Engineer: The target is an Rrf2 family transcriptional regulator from Hyphomicrobiales: MVTAIFGQERRNRLRNPRLKGGNKLMHLLFTTDLGVKALVYMAASKEKLVSIADMAKTFDIKPTAFKRPLKTLNDNEIITSHAGRSGGYSLIRDPSTLSLGEMIAMLEQDLALVPWLEPDEHGVVQHPNSIYRFAIEHAKTAFFARLDHYTIADLAGDPFTQVALNIRHLVRKRPDR

The starting design is a 65-residue minibinder: GDAVVKEVQKLARQAMKALDDGDIDKANDLFNQMIRLEQENAGAPPKTRQRMLEAFQKLEKKAAQ

The two are predicted to dock like this:
């Protein structure tokens, strides 16, 4: 399994599907997407503590899927956990200080676009095309520079996001008749 | 433009009726359809998006009752 930030889906001879714009598709890791969604949820929530169960139900995702991204955010002191039956997670940083680019970079496990860019045992990169290397690194820098124009607070401030999260919260609390 | 607002308004009314009937699963399904329409029309003019938001806010008010 490999999902790269700028990677493309590997073709399979047994499958050989025609992909609409397929060689131009880019994917963030699923766990990165969930981490950003969790941050926005916490920033937009009126509750001080947010449970995994509530987020999982809101996004229609198994609760266990949140374990890794929440651990990454906790380890980097973006969120904190509170034990107990009334426990949950809370942001410990002001969402207006949380750059989207920085959060994505933190949540992505492997930011190298091509594996051969790493130095060998002698500290030498064995790929001689420096223009190709520069072009890839420059594009990566531009990608994150663009995302850095947005904060988690900006995403949480979307009025549709706020209304939609509140609707799901309120409907979840209604008695079933 | 105007057609999508009318569809979101219709879905909101149906979702509110489902809440009155206690049919939470139906209300959620209709709400998911509203979200899909909003996302498909993220580039719509600001006045169109404001009218869509008002439909969401009516459902929100109903859900709070």
């Amino acid at each position: 399994m490999v999902t790269a930030i700028f990677g493309q889906e590997r073709r399979n001879r047994l499958r050989n599907p025609r992909l609409k714009g397929g060689n131009k598709l880019m994917h963030l890791l699923f766990t990165t997407d969930l981490g950003v969604k969790a941050l926005v949820y916490m920033a937009a929530s009126k509750e001080k503590l947010v449970s995994i169960a509530d987020m999982a139900k809101t996004f229609d995702i198994k609760p266990t899927a949140f374990k890794r991204p929440l651990k990454t955010l906790n380890d980097n002191e973006i969120i904190t956990s509170h034990a107990g039956r009334s426990g949950g997670y809370s942001l410990i940083r002001d969402p207006s200080t949380l750059s989207l680019g920085e959060m994505i970079a933190m949540l992505e496990q492997d930011l190298a676009l091509v594996p051969w860019l790493e130095p060998d045992e002698h500290g030498v990169v064995q790929h001689p095309n420096s223009i190709y290397r520069f072009a890839i690194e420059h594009a990566k820098t531009a990608f994150f520079a663009r995302l850095d124009h947005y904060t988690i607070a900006d995403l949480a401030g979307d009025p549709f996001t706020q209304v939609a999260l509140n609707i799901r919260h309120l409907v979840r609390k209604r008695p079933d008749r | 433009g105007d057609a999508v607002v009318k569809e979101v308004q219709k879905l909101a009314r149906q979702a509110m009726k489902a809440l009155d009937d206690g049919d939470i699963d139906k209300a959620n399904d209709l709400f998911n359809q509203m979200i899909r329409l909003e996302q498909e029309n993220a580039g719509a003019p600001p006045k169109t998006r404001q009218r869509m938001l008002e439909a969401f806010q009516k459902l929100e008010k109903k859900a709070a009752q």

How does it sit?

Analyst: Mainly with its second and third helices against the target's Pro159 to Arg174 stretch. Binder Arg49, Met52, Leu53 and Phe56 gather around target Phe160, while binder Asn32 and Glu60 hydrogen-bond to target Arg168 and Asn166, respectively. All structures and binding effects here are computed, not measured.

Engineer: Each step mutates the best design so far, the parent. True or false: the N32P, Q39E, E60N variant binds less tightly than the parent.

Analyst: True, it is predicted to bind far less tightly, with no reliable placement. Proline cannot make Asn32's hydrogen bond, and the shorter Asn60 may not reach target Asn166. Binder Gln39 has no lasting contact to lose. No single mutation can be blamed.

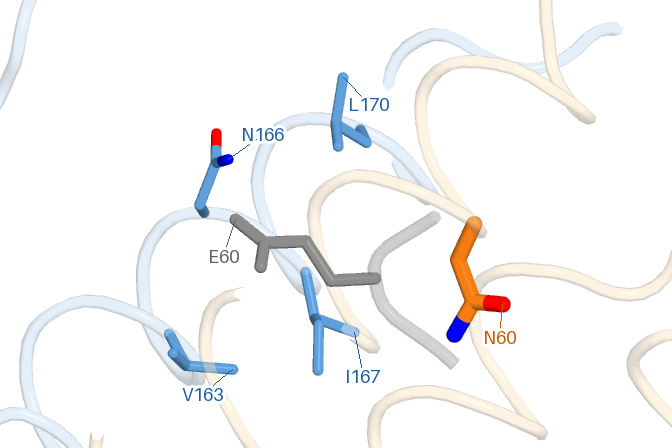
E60N on the parent's pose near target Asn166 and Ile167, with the old side chain gray, the new one orange and target residues blue. Dashes in these pictures mark polar contacts in a single prediction; a bond that most other predictions lack is treated as absent in the text.

Engineer: Tell me what L53Q, L59Q and A63S do to affinity.

Analyst: They lower predicted affinity sharply, leaving the pose uncertain. In the parent, these third-helix residues meet target Pro159 and Phe160, Ile167, and Leu170, respectively. Polar replacements probably suit that greasy surface poorly.

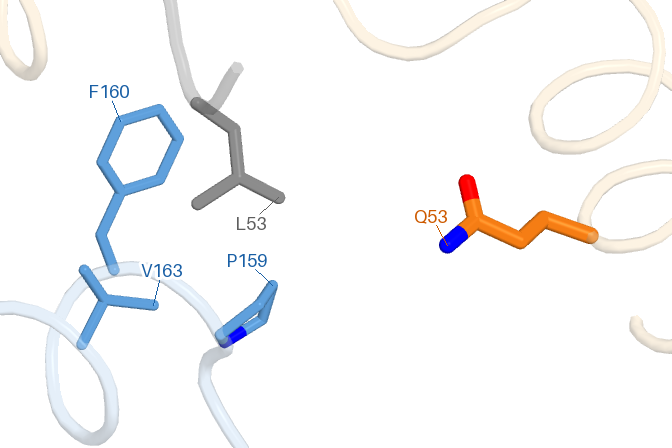
L53Q on the parent's pose, beside target Pro159, Phe160 and Val163.

Engineer: Verdict on G22Q with E38V?

Analyst: Neutral, as predicted, so the parent stays. In a binder loop, Gln22 gains side-chain contact and a backbone hydrogen bond with target Arg177, which glycine only grazes. In the second helix, Val38 keeps target Phe160 and adds Thr3. The contacts don't explain why these additions bring no gain.

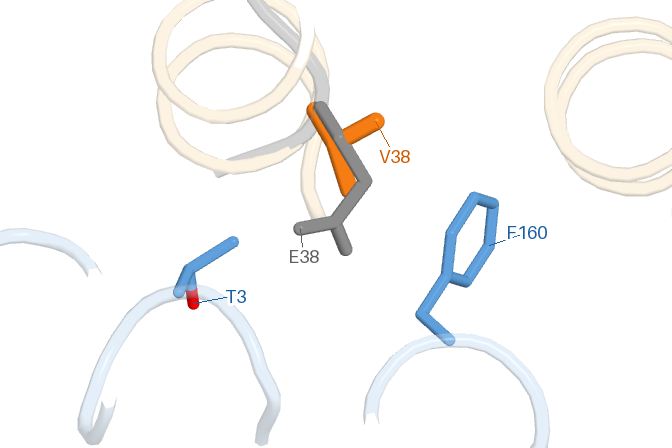
E38V beside target Thr3 and Phe160.

Engineer: What would you expect from N32P, E38P and Q65S?

Analyst: Expect stronger binding, probably, and this becomes the parent. The pose shifts. Binder Pro32 trades the hydrogen bond with target Arg168 for contact with Lys57 and Thr58, and binder Asp29 gains a salt bridge to target Lys57. Pro38 still meets target Phe160, and terminal Ser65, like the glutamine, only brushes target Arg174. Proline usually strains a helix, so the new seating may be what compensates, though no mutation is isolated.

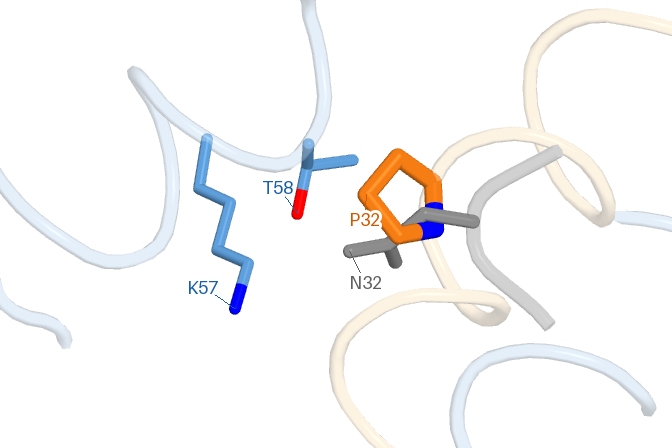
N32P beside target Lys57 and Thr58.

Engineer: Is the R36L, L53I variant worse at binding than the parent?

Analyst: Yes, far worse in the prediction, with no dependable pose. Leucine cannot replace binder Arg36's hydrogen bond to the backbone of target Thr58. Isoleucine keeps position 53 hydrophobic, but branches nearer the backbone and may fit target Pro159, Phe160 and Val163 less well.

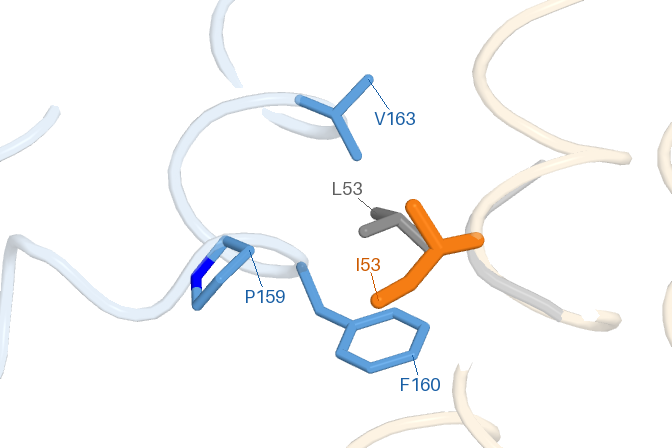
L53I on the parent's pose, against target Pro159, Phe160 and Val163.

Engineer: True or false: the Q39E, E60K variant binds less tightly than the parent.

Analyst: True, its modelled binding is weaker. Binder Glu39 gains a hydrogen bond to the backbone of target Ala4. Lys60 still lies against target Val163 and Ile167, but loses the hydrogen bond to Asn166. That loss may outweigh the gain.

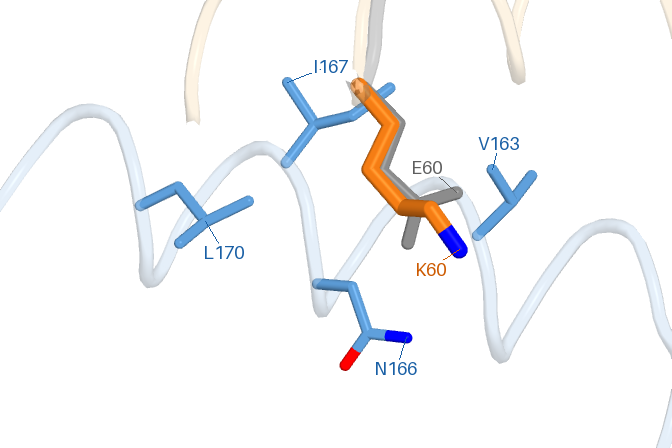
E60K among target Val163, Asn166 and Ile167.

Engineer: Tell me what P32N, P38A and E60A do to affinity.

Analyst: They lower computed affinity greatly. The pose shifts, binder Asn32 regains target Arg168, and binder Asp29 loses its salt bridge. Ala38 still touches target Phe160, but Ala60 keeps only Ile167, dropping Val163 and Asn166. Both the reseating and the shortened side chain could contribute.

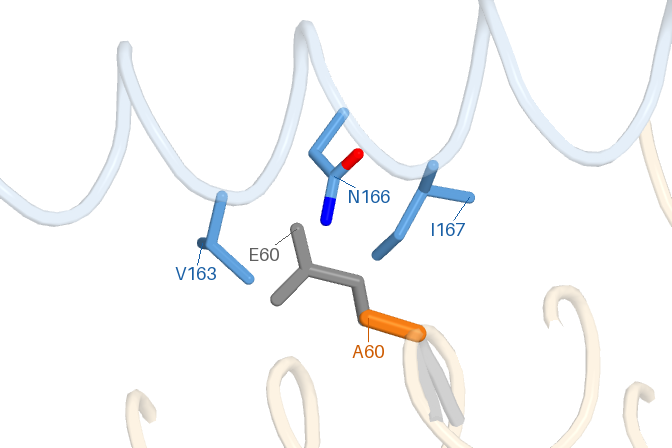
E60A near target Val163, Asn166 and Ile167.

Engineer: Verdict on L19F, F31Q and F56H?

Analyst: Strongly detrimental in the prediction, and the placement is unreliable. In the parent, Phe31 nestles among target Thr58, Ala164, Leu165 and Arg168, and Phe56 covers target Phe160 and Val163. More polar replacements probably weaken both patches, while Phe19, in the first helix, may crowd target Val171.

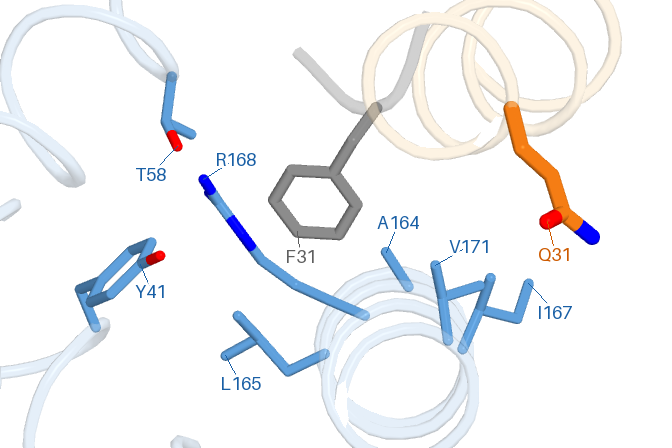
F31Q on the parent's pose, among target Thr58, Ala164, Leu165 and Arg168.

Engineer: What would you expect from A27F with Q39E?

Analyst: Expect tighter binding, and both carry forward into the new parent. In the second helix, Ala27 hardly reaches target Val171, whereas Phe27 covers both Ile167 and Val171, plausibly filling a hydrophobic gap. Binder Glu39 forms a salt bridge with target Lys37. Binder Asn28 and Leu19 gain hydrogen bonds to target Arg168 and Arg174, respectively, though Asp29's salt bridge goes. Q39E also appears in two weaker variants, so it guarantees nothing.

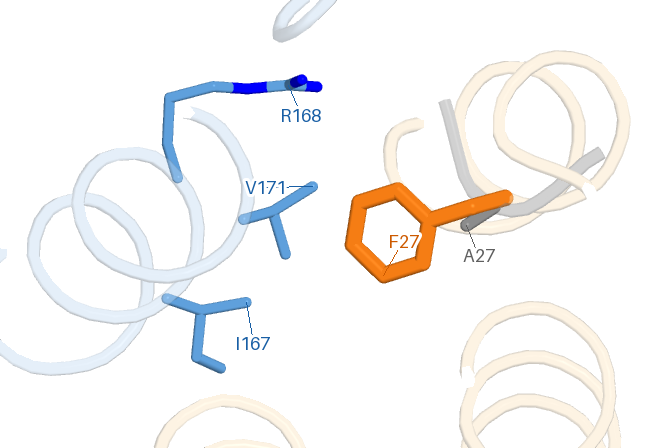
A27F beside target Ile167, Arg168 and Val171.

Engineer: Is the E39M, F56I, A63R variant worse at binding than the parent?

Analyst: Yes, it is predicted to be much worse, with no trustworthy pose. Methionine cannot form the salt bridge to target Lys37, and isoleucine offers target Phe160 no aromatic ring. Arg63 puts bulk and positive charge where alanine sits close to target Leu170 and Arg174.

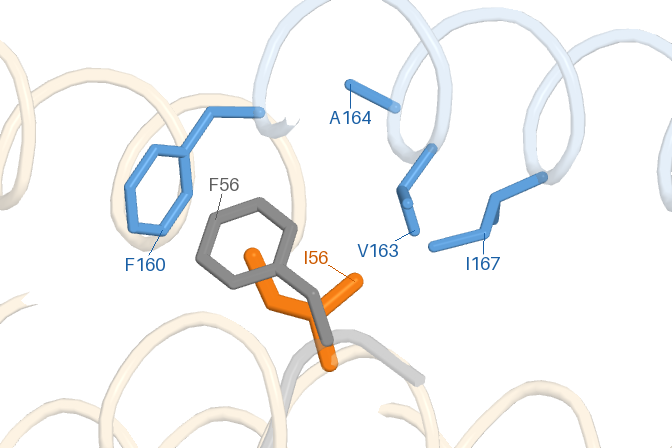
F56I on the parent's pose, beside target Phe160 and Val163.

Engineer: True or false: the L19D, F27Y variant binds less tightly than the parent.

Analyst: True, and by a wide predicted margin. Binder Asp19 touches target Leu170 but loses Val171 and Arg174. Tyr27 hydrogen-bonds to the backbone of target Ile167 and leans on Leu170 and Val171, while binder Ala63 loses its bond to target Arg174. Placing polar groups on this hydrophobic patch probably costs more than the new bond repays.

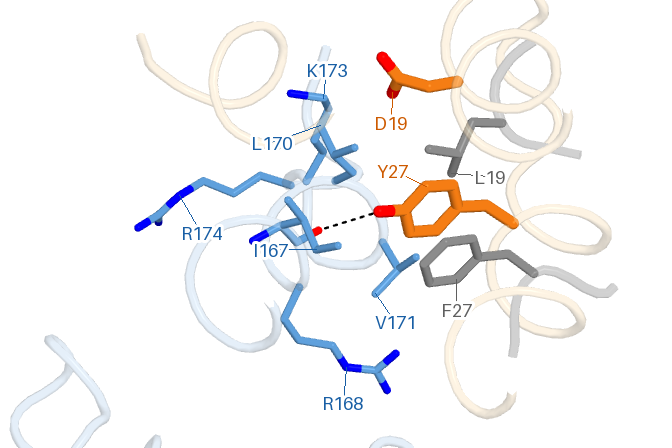
L19D and F27Y near target Ile167, Leu170, Val171 and Arg174.

Engineer: Tell me what R49F, E60K and K62N do to affinity.

Analyst: They cut predicted affinity steeply, and no convincing pose emerges. Lys60 again removes the carboxylate that pairs with target Asn166. Phe49 could in principle suit target Phe160, and binder Lys62 holds target Arg174 through a backbone bond that asparagine could keep, so the contacts don't explain the size of the drop.

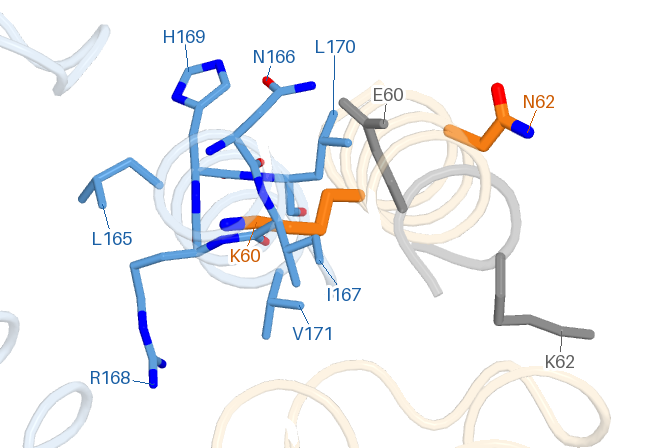
E60K and K62N on the parent's pose, near target Asn166, Ile167 and Leu170.

Engineer: Verdict on P32L with A63R?

Analyst: Heavily detrimental, by prediction, with the pose in doubt. Leucine may not fit where binder Pro32 meets target Thr58 and Asp60. Arg63 again may crowd target Leu170 or repel Arg174, though it never appears alone.

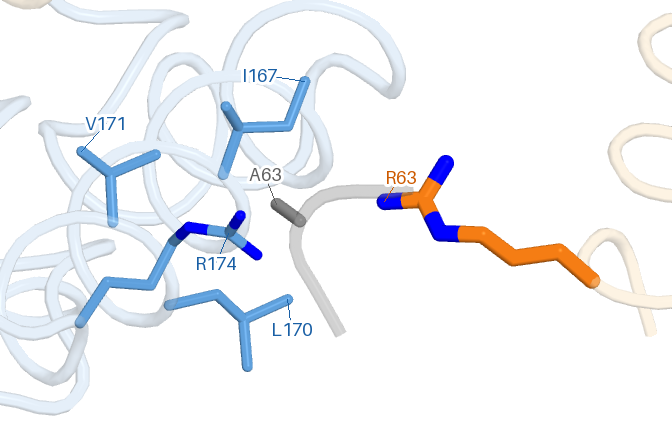
A63R on the parent's pose, beside target Leu170 and Arg174.

Engineer: What would you expect from F27L, N28F and M52Q?

Analyst: Expect much weaker binding, likely, as the complex is not confidently modelled. Leu27 offers less surface to target Ile167 and Val171, Phe28 cannot make asparagine's hydrogen bond to target Arg168, and Gln52 brings a polar group to target Phe160.

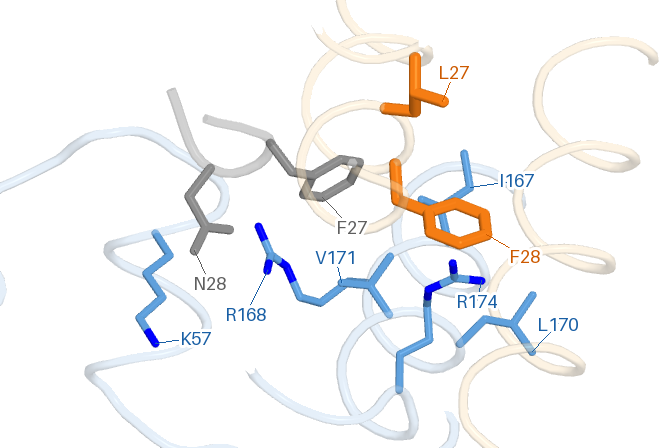
F27L and N28F on the parent's pose, near target Lys57, Ile167, Arg168 and Val171.

Engineer: Is the F27L, R36K, E39Y variant worse at binding than the parent?

Analyst: Yes, it is predicted to be worse. Binder Leu27 keeps target Val171 but no longer reaches Ile167, and Tyr39 forfeits the salt bridge to target Lys37. Lys36 makes no lasting contact, though arginine's is already marginal. The hydrogen bonds from binder Leu19 and Asn28 also go, so the cost is probably shared.

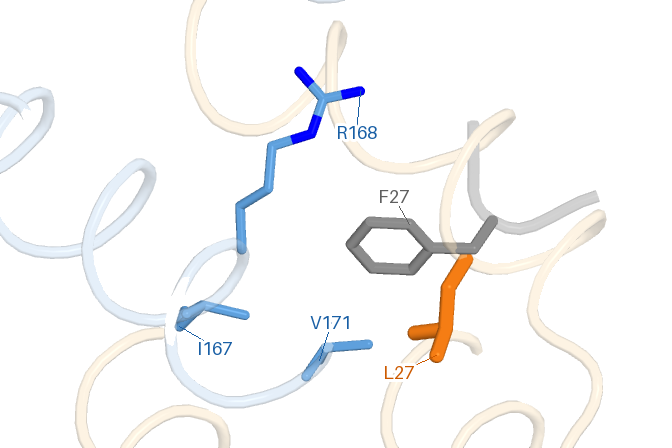
F27L beside target Ile167, Arg168 and Val171.

Engineer: Which design comes out best?

Analyst: The one carrying A27F, N32P, E38P, Q39E and Q65S: GDAVVKEVQKLARQAMKALDDGDIDKFNDLFPQMIRLPEENAGAPPKTRQRMLEAFQKLEKKAAS

It is predicted to bind far better than the start, with a confidently modelled interface.

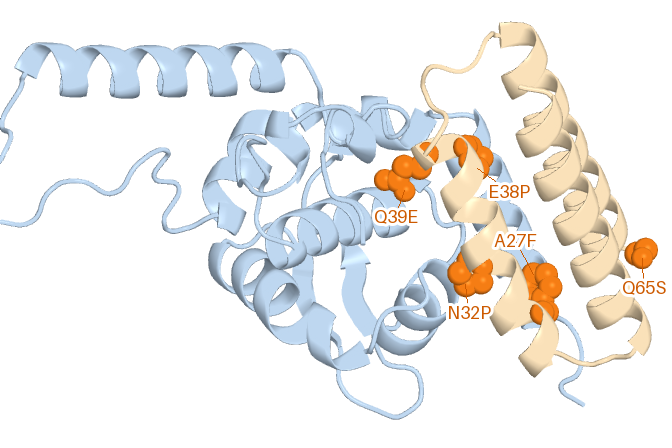
The final complex, target pale blue and binder pale orange, with side chains that differ from the start as orange spheres.

Engineer: So what does this target want from a binder?

Analyst: The predictions favor hydrophobic cover along its Pro159 to Val171 stretch, though the evidence comes from combined mutations. Binder Met52, Leu53 and Phe56 surround target Phe160. Binder Phe27, Phe31 and Leu59 cover target Ile167, Leu19 meets target Val171, and a small Ala63 fits beside target Leu170. Prolines at binder positions 32 and 38 accompany the preferred seating.

Around that core, they favor matched polar partners: binder Glu39 for target Lys37, binder Asn28 for target Arg168, binder Glu60 for target Asn166, and backbone hydrogen bonds to target Arg174. They argue against polar substitutions in the hydrophobic patches, smaller replacements for the binder's phenylalanines, arginine at binder position 63, and giving up Glu60.